# Mutating a minibinder against MraZ

The target is the transcriptional regulator MraZ from Mycoplasmatota.

Target sequence: MYGQHTRSVDDKNRVALPAVYKENLGSSFFITLGFDNNFELRSVENFRLYTQKLQSKSQFNSKVRHLTRIIMSNAVEVNLDKQGRISLPKFVIDKLSIQKEVVFVGTGSIIELWSKEAFVAFENNFQDGDLAALAEEISNMKDNE

Starting minibinder: GKEELKEAEKELNKFVDFLIKRPERILNDGVLAAMAADKGHKNAGEKFFALADKFEKLYKEVEAQ

Co-folded model of the target and the binder:
């Protein structure tokens, strides 16, 4: 699964899934919390493998168990309607601060779901020449305002 | 060995703590991408699984001894 696709969210919090993704995701699939201030769309089969992988890592480390609980508690199954739209759960809209548009990003085996604003911010900072300097500040975890 | 396992655990725990406890004012999407890219990973998810896989592998090696 590949590409970037911008879609508008309608008045009923629905968004059309890009047609290129429908065969791989199926008519029912999972929205899961992402690692980069996004959500992920996963087929039912991919989600089962993903949860098995997370649970496998969880048995060796208590921090990973805590993160796994957060991911699993924010996972939700959604269905395509007859027009190929998904109804975005309210908590997804709230956590992404979705205003009007979302961006679907194909990354191979999964699709990322971003608000338009978060995606633009992600691209802008990734393209900045000061990425190493930012990483150094974060690793120090200084409490600056 | 045991020394390598301890270092892998520290690195994994530090990154997981960051993912769980990150304050909203630091949670600019570009900041997380910068952390992953600086370590040769495409995103934070790839970094998490790479660290988790490394820790699991060392854990199993030490346990088998």
């Amino acid at each position: 699964m590949y590409g970037q696709h911008t879609r508008s969210v309608d008045d009923k919090n629905r968004v059309a899934l890009p047609a290129v993704y429908k065969e791989n995701l199926g008519s029912s699939f999972f929205i899961t919390l992402g690692f980069d201030n996004n959500f992920e769309l996963r087929s039912v089969e991919n989600f089962r493998l993903y949860t098995q992988k997370l649970q496998s890592k969880s048995q060796f480390n208590s921090k990973v168990r805590h993160l796994t609980r957060i991911i699993m508690s924010n996972a939700v199954e959604v269905n395509l309607d007859k027009q190929g739209r998904i109804s975005l759960p309210k908590f997804v809209i709230d956590k992404l601060s979705i205003q009007k548009e979302v961006v679907f990003v194909g990354t191979g085996s999964i699709i990322e779901l971003w608000s338009k604003e978060a995606f633009v911010a992600f691209e802008n900072n990734f393209q900045d020449g000061d990425l190493a300097a930012l990483a150094e500040e974060i690793s120090n975890m200084k409490d600056n305002e | 060995g045991k020394e390598e396992l301890k270092e892998a655990e520290k690195e994994l725990n530090k990154f997981v703590d960051f993912l769980i406890k990150r304050p909203e004012r630091i949670l600019n999407d570009g900041v997380l991408a910068a952390m992953a890219a600086d370590k040769g990973h495409k995103n934070a998810g790839e970094k998490f699984f790479a660290l988790a896989d490394k820790f699991e592998k060392l854990y199993k090696e030490v346990e088998a001894q």

All structures and outcomes here reflect how a computer model sees the interface, and none comes from an experiment.

## Round 1: I26V/M35I/F49W

In the starting binder, I26 on helix 1 has no stable contact, M35 on helix 2 grazes target A135, and F49 on helix 3 rests against target F35, Y50, K53 and L54. With I26V/M35I/F49W, predicted binding is essentially unchanged, and the starting design remains the running best.

The binder settles differently, with V26 brushing target N37 and K95, and I35 meeting target N37, A118 and F122. W49 trades target F35 for K57. Gains and losses may offset one another.

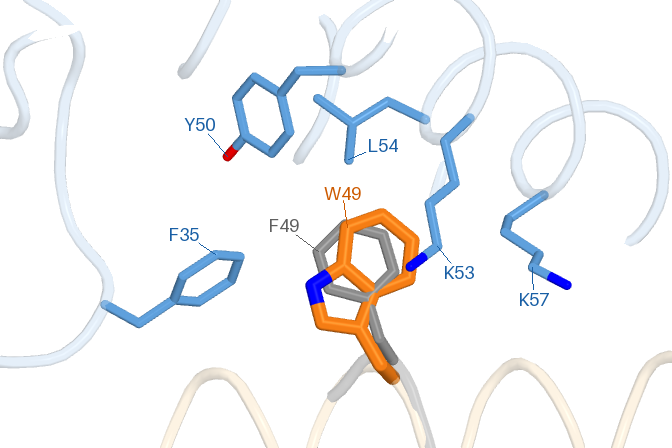
F49W beside target F35, Y50, K53, L54 and K57, with the old side chain gray, the new one orange and target residues blue. The close-ups each come from a single predicted structure, whose polar contacts are dashed; some don't hold up in repeat predictions, and the text doesn't count them.

## Round 2: D29L/A33S

Binder D29, at the end of helix 1, lightly touches target F122, while A33 on helix 2 sits against that ring. Computed binding goes down sharply with D29L/A33S.

The model cannot place this variant reliably, so its contacts are unknown. A hydroxyl may suit the aromatic neighbor less well than a methyl group, but the lost aspartate could matter as much.

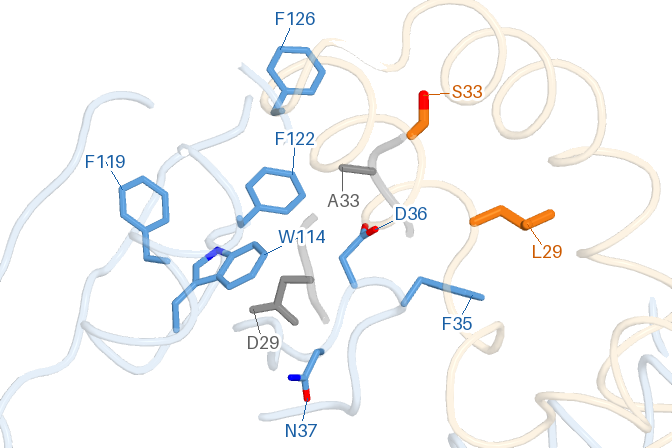
D29L/A33S overlaid on the earlier design's pose, with target F35, D36, N37, F122 and F126 among the residues drawn.

## Round 3: I20M/F48L/F55L

Binder I20 on helix 1 contacts target H66, L67 and I70. On helix 3, F48 contacts target F35, V64 and L67, and F55 lies against target F60. The combination is predicted to diminish binding greatly.

In the altered pose, M20 keeps the same partners, but L48 loses target V64 and L55 moves from target F60 to N61. The leucines probably cover this hydrophobic surface less fully than the rings do, although no mutation is tested alone.

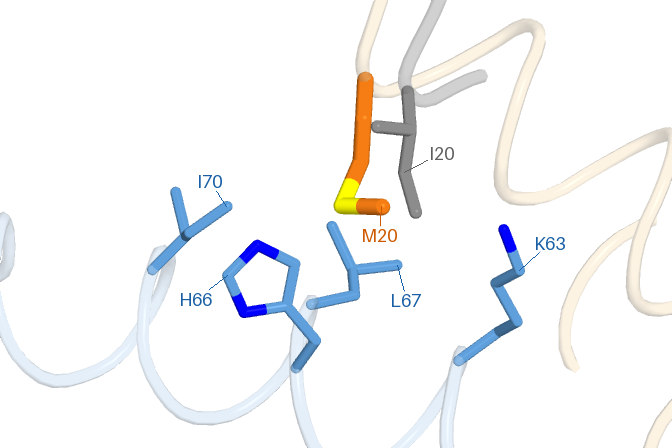
I20M with target K63, H66, L67 and I70.

## Round 4: V16A/G30Y

V16 on binder helix 1 nestles against target K63 and L67, and G30, in the following loop, skims target N125. Predicted binding is strongly reduced by V16A/G30Y.

The binder shifts, leaving A16 only a faint contact with target K63 and Y30 no lasting partner. Alanine likely underfills the site, and replacing glycine may also strain the loop.

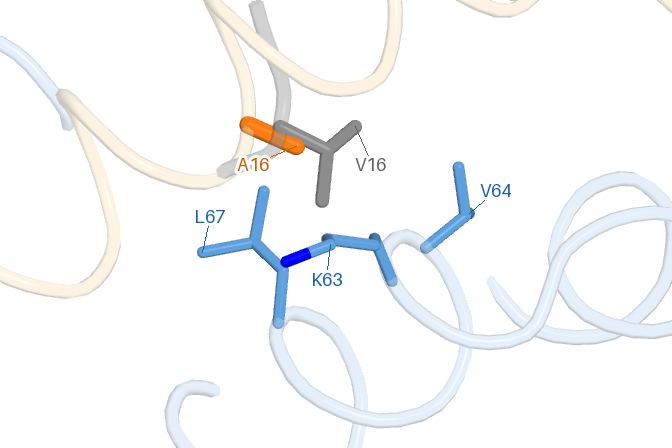
V16A with target K63, V64 and L67.

## Round 5: V16D/A33H

These mutations replace binder V16, which contacts target K63 and L67, and binder A33, which contacts target F122. Computed binding again goes down steeply.

No dependable pose emerges. Burying an aspartate beside target L67 would plausibly cost more than a nearby lysine could repay, and histidine may not fit where alanine sits.

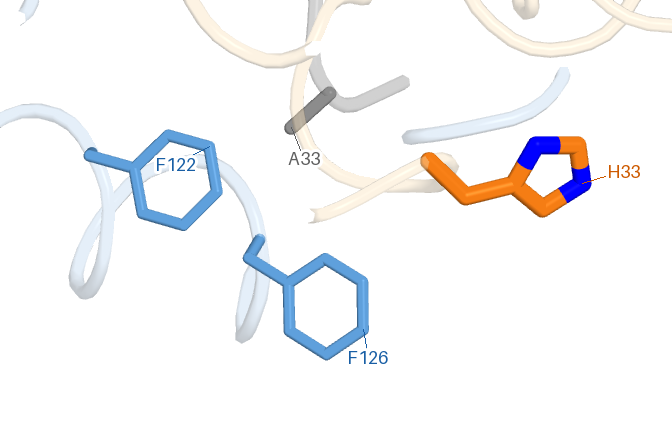
A33H overlaid on the earlier design's pose, next to target F122 and F126.

## Round 6: A34Y/F49I

A34 on binder helix 2 touches target L131, and binder F49 spans target F35, Y50, K53 and L54. The pair is predicted to diminish binding.

As the binder repositions, Y34 finds no stable partner and I49 retains only target K53. A short, branched side chain seems unable to cover the patch that phenylalanine or tryptophan reaches, though A34Y may share the cost.

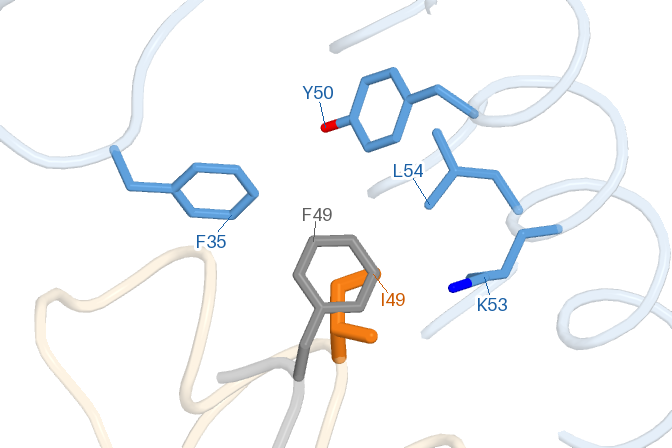
F49I with target F35, Y50, K53 and L54.

## Round 7: A33L/A44E/D53T

Binder A33 contacts target F122. On helix 3, A44 contacts target F35 and D53 forms a salt bridge with target K57. Predicted binding is greatly reduced by A33L/A44E/D53T.

The variant has no trustworthy pose. Glutamate at 44 would bring negative charge near target D36, and threonine at 53 cannot form a salt bridge. Serine, histidine and leucine at 33 have each accompanied a lost pose, suggesting limited room there, but always alongside other mutations.

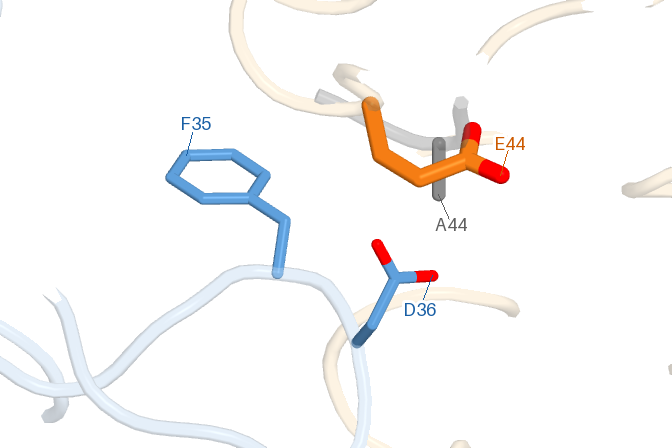
A44E with target F35 and D36.

## Round 8: A34I/A44M

Two binder alanines grow larger: A34, which touches target L131, and A44, which touches target F35. Computed binding goes down.

M44 contacts target F35 and D36 and makes a backbone hydrogen bond to D36, whereas I34 loses target L131 and only grazes L134. Together with round 6, this hints that position 34 tolerates bulk poorly, although neither round isolates it.

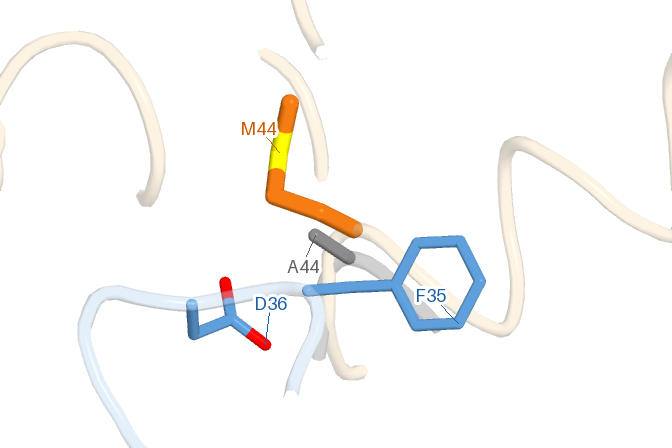
A44M with target F35 and D36.

## Round 9: D17E/F18Y

On binder helix 1, D17 forms a salt bridge with target K63, and F18 leans on target I138. D17E/F18Y leaves predicted binding about level, so the starting design is retained.

E17 preserves the salt bridge, suggesting that either acid serves. Y18 has no stable contact, but in the adjusted pose binder P23 and E24 reach target I70 and binder L27 reaches target L33, which may compensate.

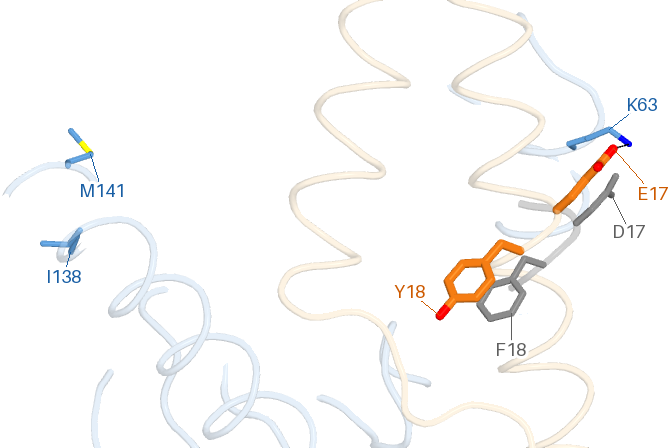
D17E/F18Y with target K63, I138 and M141.

## Round 10: K42P/F49W

Binder K42, in the loop before helix 3, has no stable contact, while F49 lies against target F35, Y50, K53 and L54. K42P/F49W is predicted to boost binding and becomes the running best.

W49 keeps those partners and adds target K57, while P42 has no steady partner. The binder shifts, so that its R22 forms a salt bridge with target D36 and its P23 meets target L33, though V16 and A44 lose target L67 and F35, respectively. The broad indole probably suits the lysines' aliphatic stems, and proline may stiffen the loop. Since F49W also appears in the neutral round 1, it cannot be credited alone.

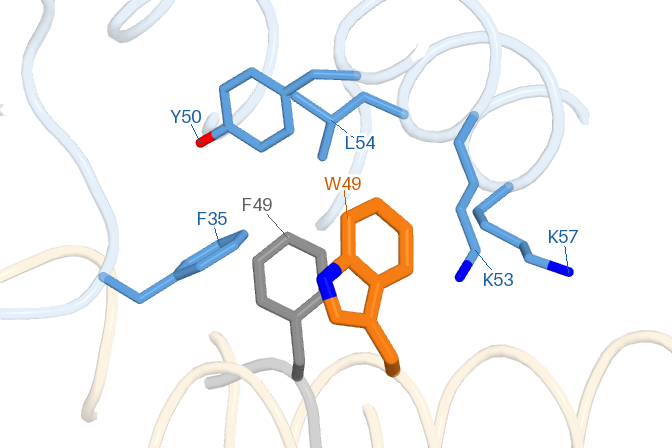
F49W with target F35, Y50, K53, L54 and K57.

## Round 11: I26V/M35I

In the new running best, binder I26 contacts target L33, N37 and F39, and binder M35 reaches target N37, W114, A118, A121 and F122. With I26V/M35I, computed binding goes down sharply.

V26 now only brushes target N37, and I35 only target I138. The pose changes, breaking the salt bridge between binder R22 and target D36. The same mutations are tolerated in round 1, perhaps because the residues they replace there have little contact to lose.

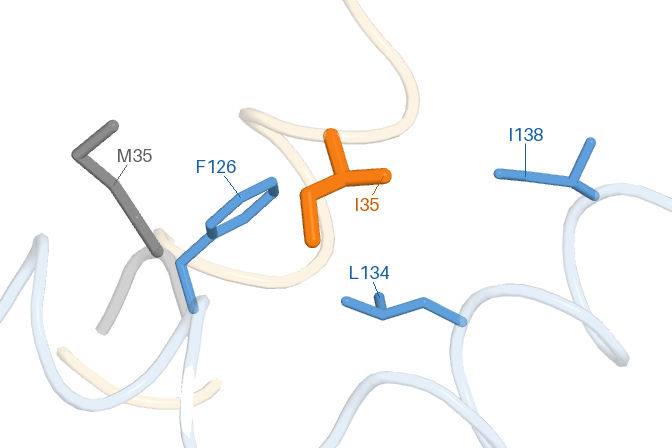
M35I with the old binder overlaid on the new pose, near target F126, L134 and I138.

## Round 12: I26V/M35I/N43D

Binder I26 and M35, which both contact target N37 and nearby hydrophobic residues, change together with N43, a loop residue without a stable partner. Predicted binding is strongly reduced.

Neither V26 nor D43 holds a contact, and I35 just skims target A121 and N125. In the displaced pose, binder P23 leaves target L33 and I70. The added aspartate does not appear to offset the packing lost with the other two mutations.

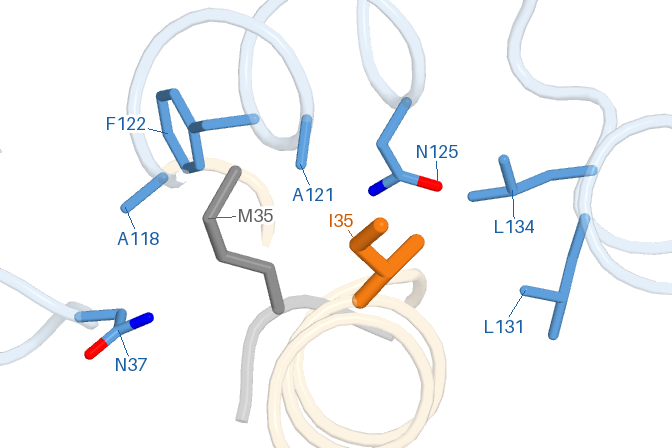
M35I with target residues including N37, A118, A121, F122 and N125.

## Round 13: I26Y/L32M/A52D

Binder I26 contacts target L33, N37 and F39, L32 on helix 2 contacts target A118, and A52 on helix 3 contacts target K57. These mutations are predicted to diminish binding substantially.

Y26 hydrogen-bonds to target N37 but loses L33 and F39, M32 only grazes target E117, and D52 forms a salt bridge with target K57. The binder moves, and its R22 no longer pairs with target D36. The new polar contacts apparently fail to repay what is lost.

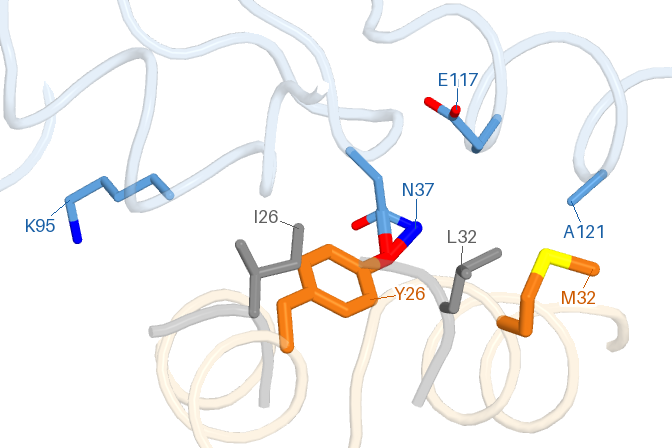
I26Y/L32M with the old binder overlaid on the new pose, near target N37, K95, E117 and A121.

## Round 14: P23M/M35I/Y59K

P23 on binder helix 1 touches target L33 and I70, M35 contacts target N37, W114, A118, A121 and F122, and Y59 on helix 3 rests on target F60. Computed binding goes up, making this variant the running best.

M23 extends across target L33, F35, L67, I70 and I71. I35 keeps target N37, A118 and A121, and K59 still lies against target F60. Binder V16 and L19 also gain hydrophobic contacts, while I26 loses target L33 and F39. Methionine filling a hydrophobic patch, and perhaps regularizing the helix, is a plausible explanation, but it is not isolated. The presence of M35I here suggests that its effect depends on the accompanying mutations.

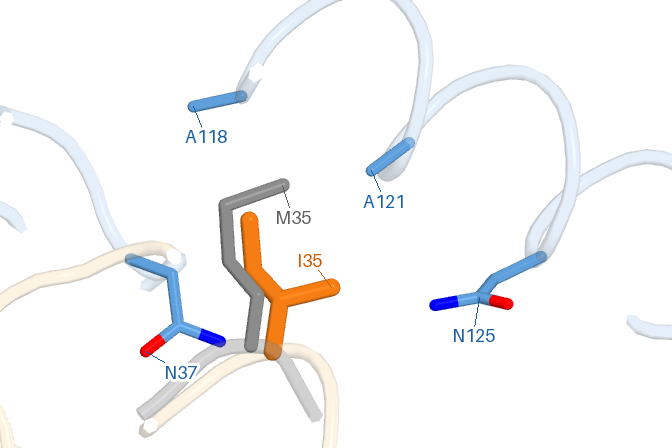
M35I with the old binder overlaid on the new pose, near target N37, A118, A121 and N125.

## Round 15: I35H/P42L/E56A

Binder I35 contacts target N37, A118 and A121, and P42 now touches target F126. E56 on helix 3 lies against target F60 and forms a salt bridge with target K57. Predicted binding is practically unchanged, and the mutations are not kept.

H35 contacts target A121 and F122 and hydrogen-bonds to N125, while L42 reaches target F122 and F126. A56 merely brushes target K57. The new contacts may balance the lost salt bridge, or that bridge may contribute little.

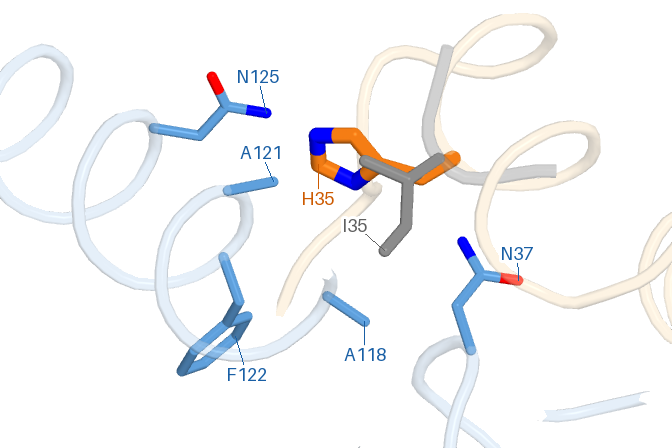
I35H with target N37, A118, A121, F122 and N125.

## Round 16: V16A/E24K/L27F

On binder helix 1, V16 contacts target K63, V64 and L67, and E24 grazes target H66 and I70. L27 contacts target L33 and N74, with a backbone hydrogen bond to target K95. The set is predicted to diminish binding.

F27 preserves the leucine's interactions and adds packing with target K95, while K24 remains peripheral. A16 loses target V64 and L67, and binder F48 loses target L54. As in round 4, an underfilled position 16 is a likely contributor.

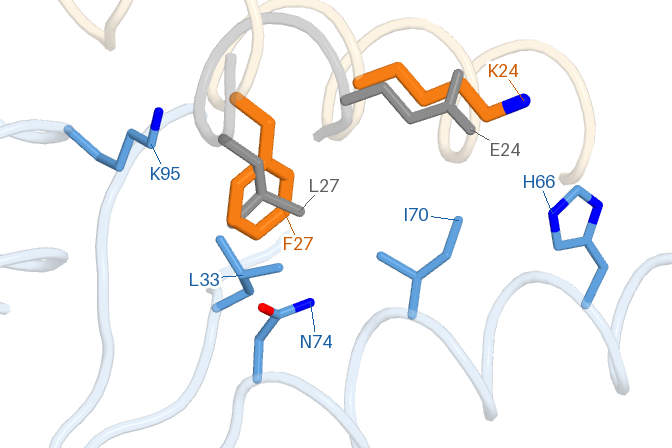
L27F/E24K with target L33, H66, I70, N74 and K95.

## Round 17: V16T/I20A/K54R

Binder V16 contacts target K63, V64 and L67, I20 contacts target H66, L67 and I70, and K54 on helix 3 has no stable partner. Computed binding stays about the same, and the running best is retained.

T16 keeps all of valine's partners, probably because it has a similar branched shape. A20 touches its neighbors only lightly, and R54 stays unengaged. Binder E24 gains a hydrogen bond to target H66 and packing with I70, and binder I26 regains target L33, possibly making up for the smaller residue at 20.

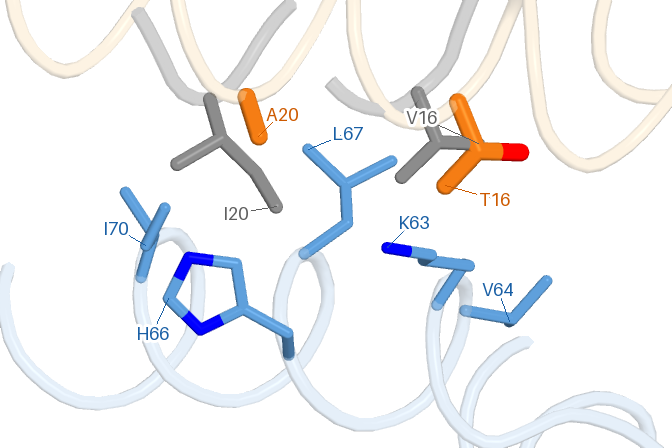
V16T/I20A with target K63, V64, H66, L67 and I70.

## The resulting design

The best design is the round 14 variant, P23M/M35I/K42P/F49W/Y59K relative to the start. Its predicted binding is greatly improved, and its interface is modelled with confidence.

Final sequence: GKEELKEAEKELNKFVDFLIKRMERILNDGVLAAIAADKGHPNAGEKFWALADKFEKLKKEVEAQ

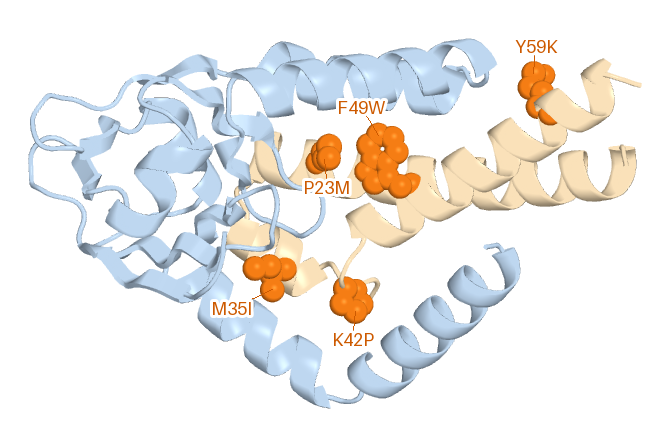
The whole final complex, with the target pale blue, the binder pale orange and side chains that differ from the start as orange spheres.

## What the predictions favor for MraZ

The predictions favor hydrophobic coverage of target L33, F35, V64, L67, I70 and I71, supplied mainly by binder V16, L19, I20, M23 and F48. Position 16 appears to need a valine-shaped side chain, 23 accommodates a long nonpolar one, and 48 seems best left aromatic. A large ring at 49 suits target Y50, K53, L54 and K57, while binder F55 covers target F60. Positions 20 and 35 look more permissive, depending on their surroundings.

Complementary charges border this core: binder D17 pairs with target K63, R22 with target D36, K47 with target E137, and D53 and E56 with target K57. Glutamate can also serve at 17, and the acid at 56 may be dispensable.

The predictions disfavor variants that put alanine or aspartate at 16, shrink the rings at 48, 49 and 55, enlarge the alanines at 33, 34 and 44, or replace I26 while it is well packed. Because every round combines mutations, these preferences are inferences. Overall, they favor preserving hydrophobic packing over exchanging it for an extra hydrogen bond or salt bridge.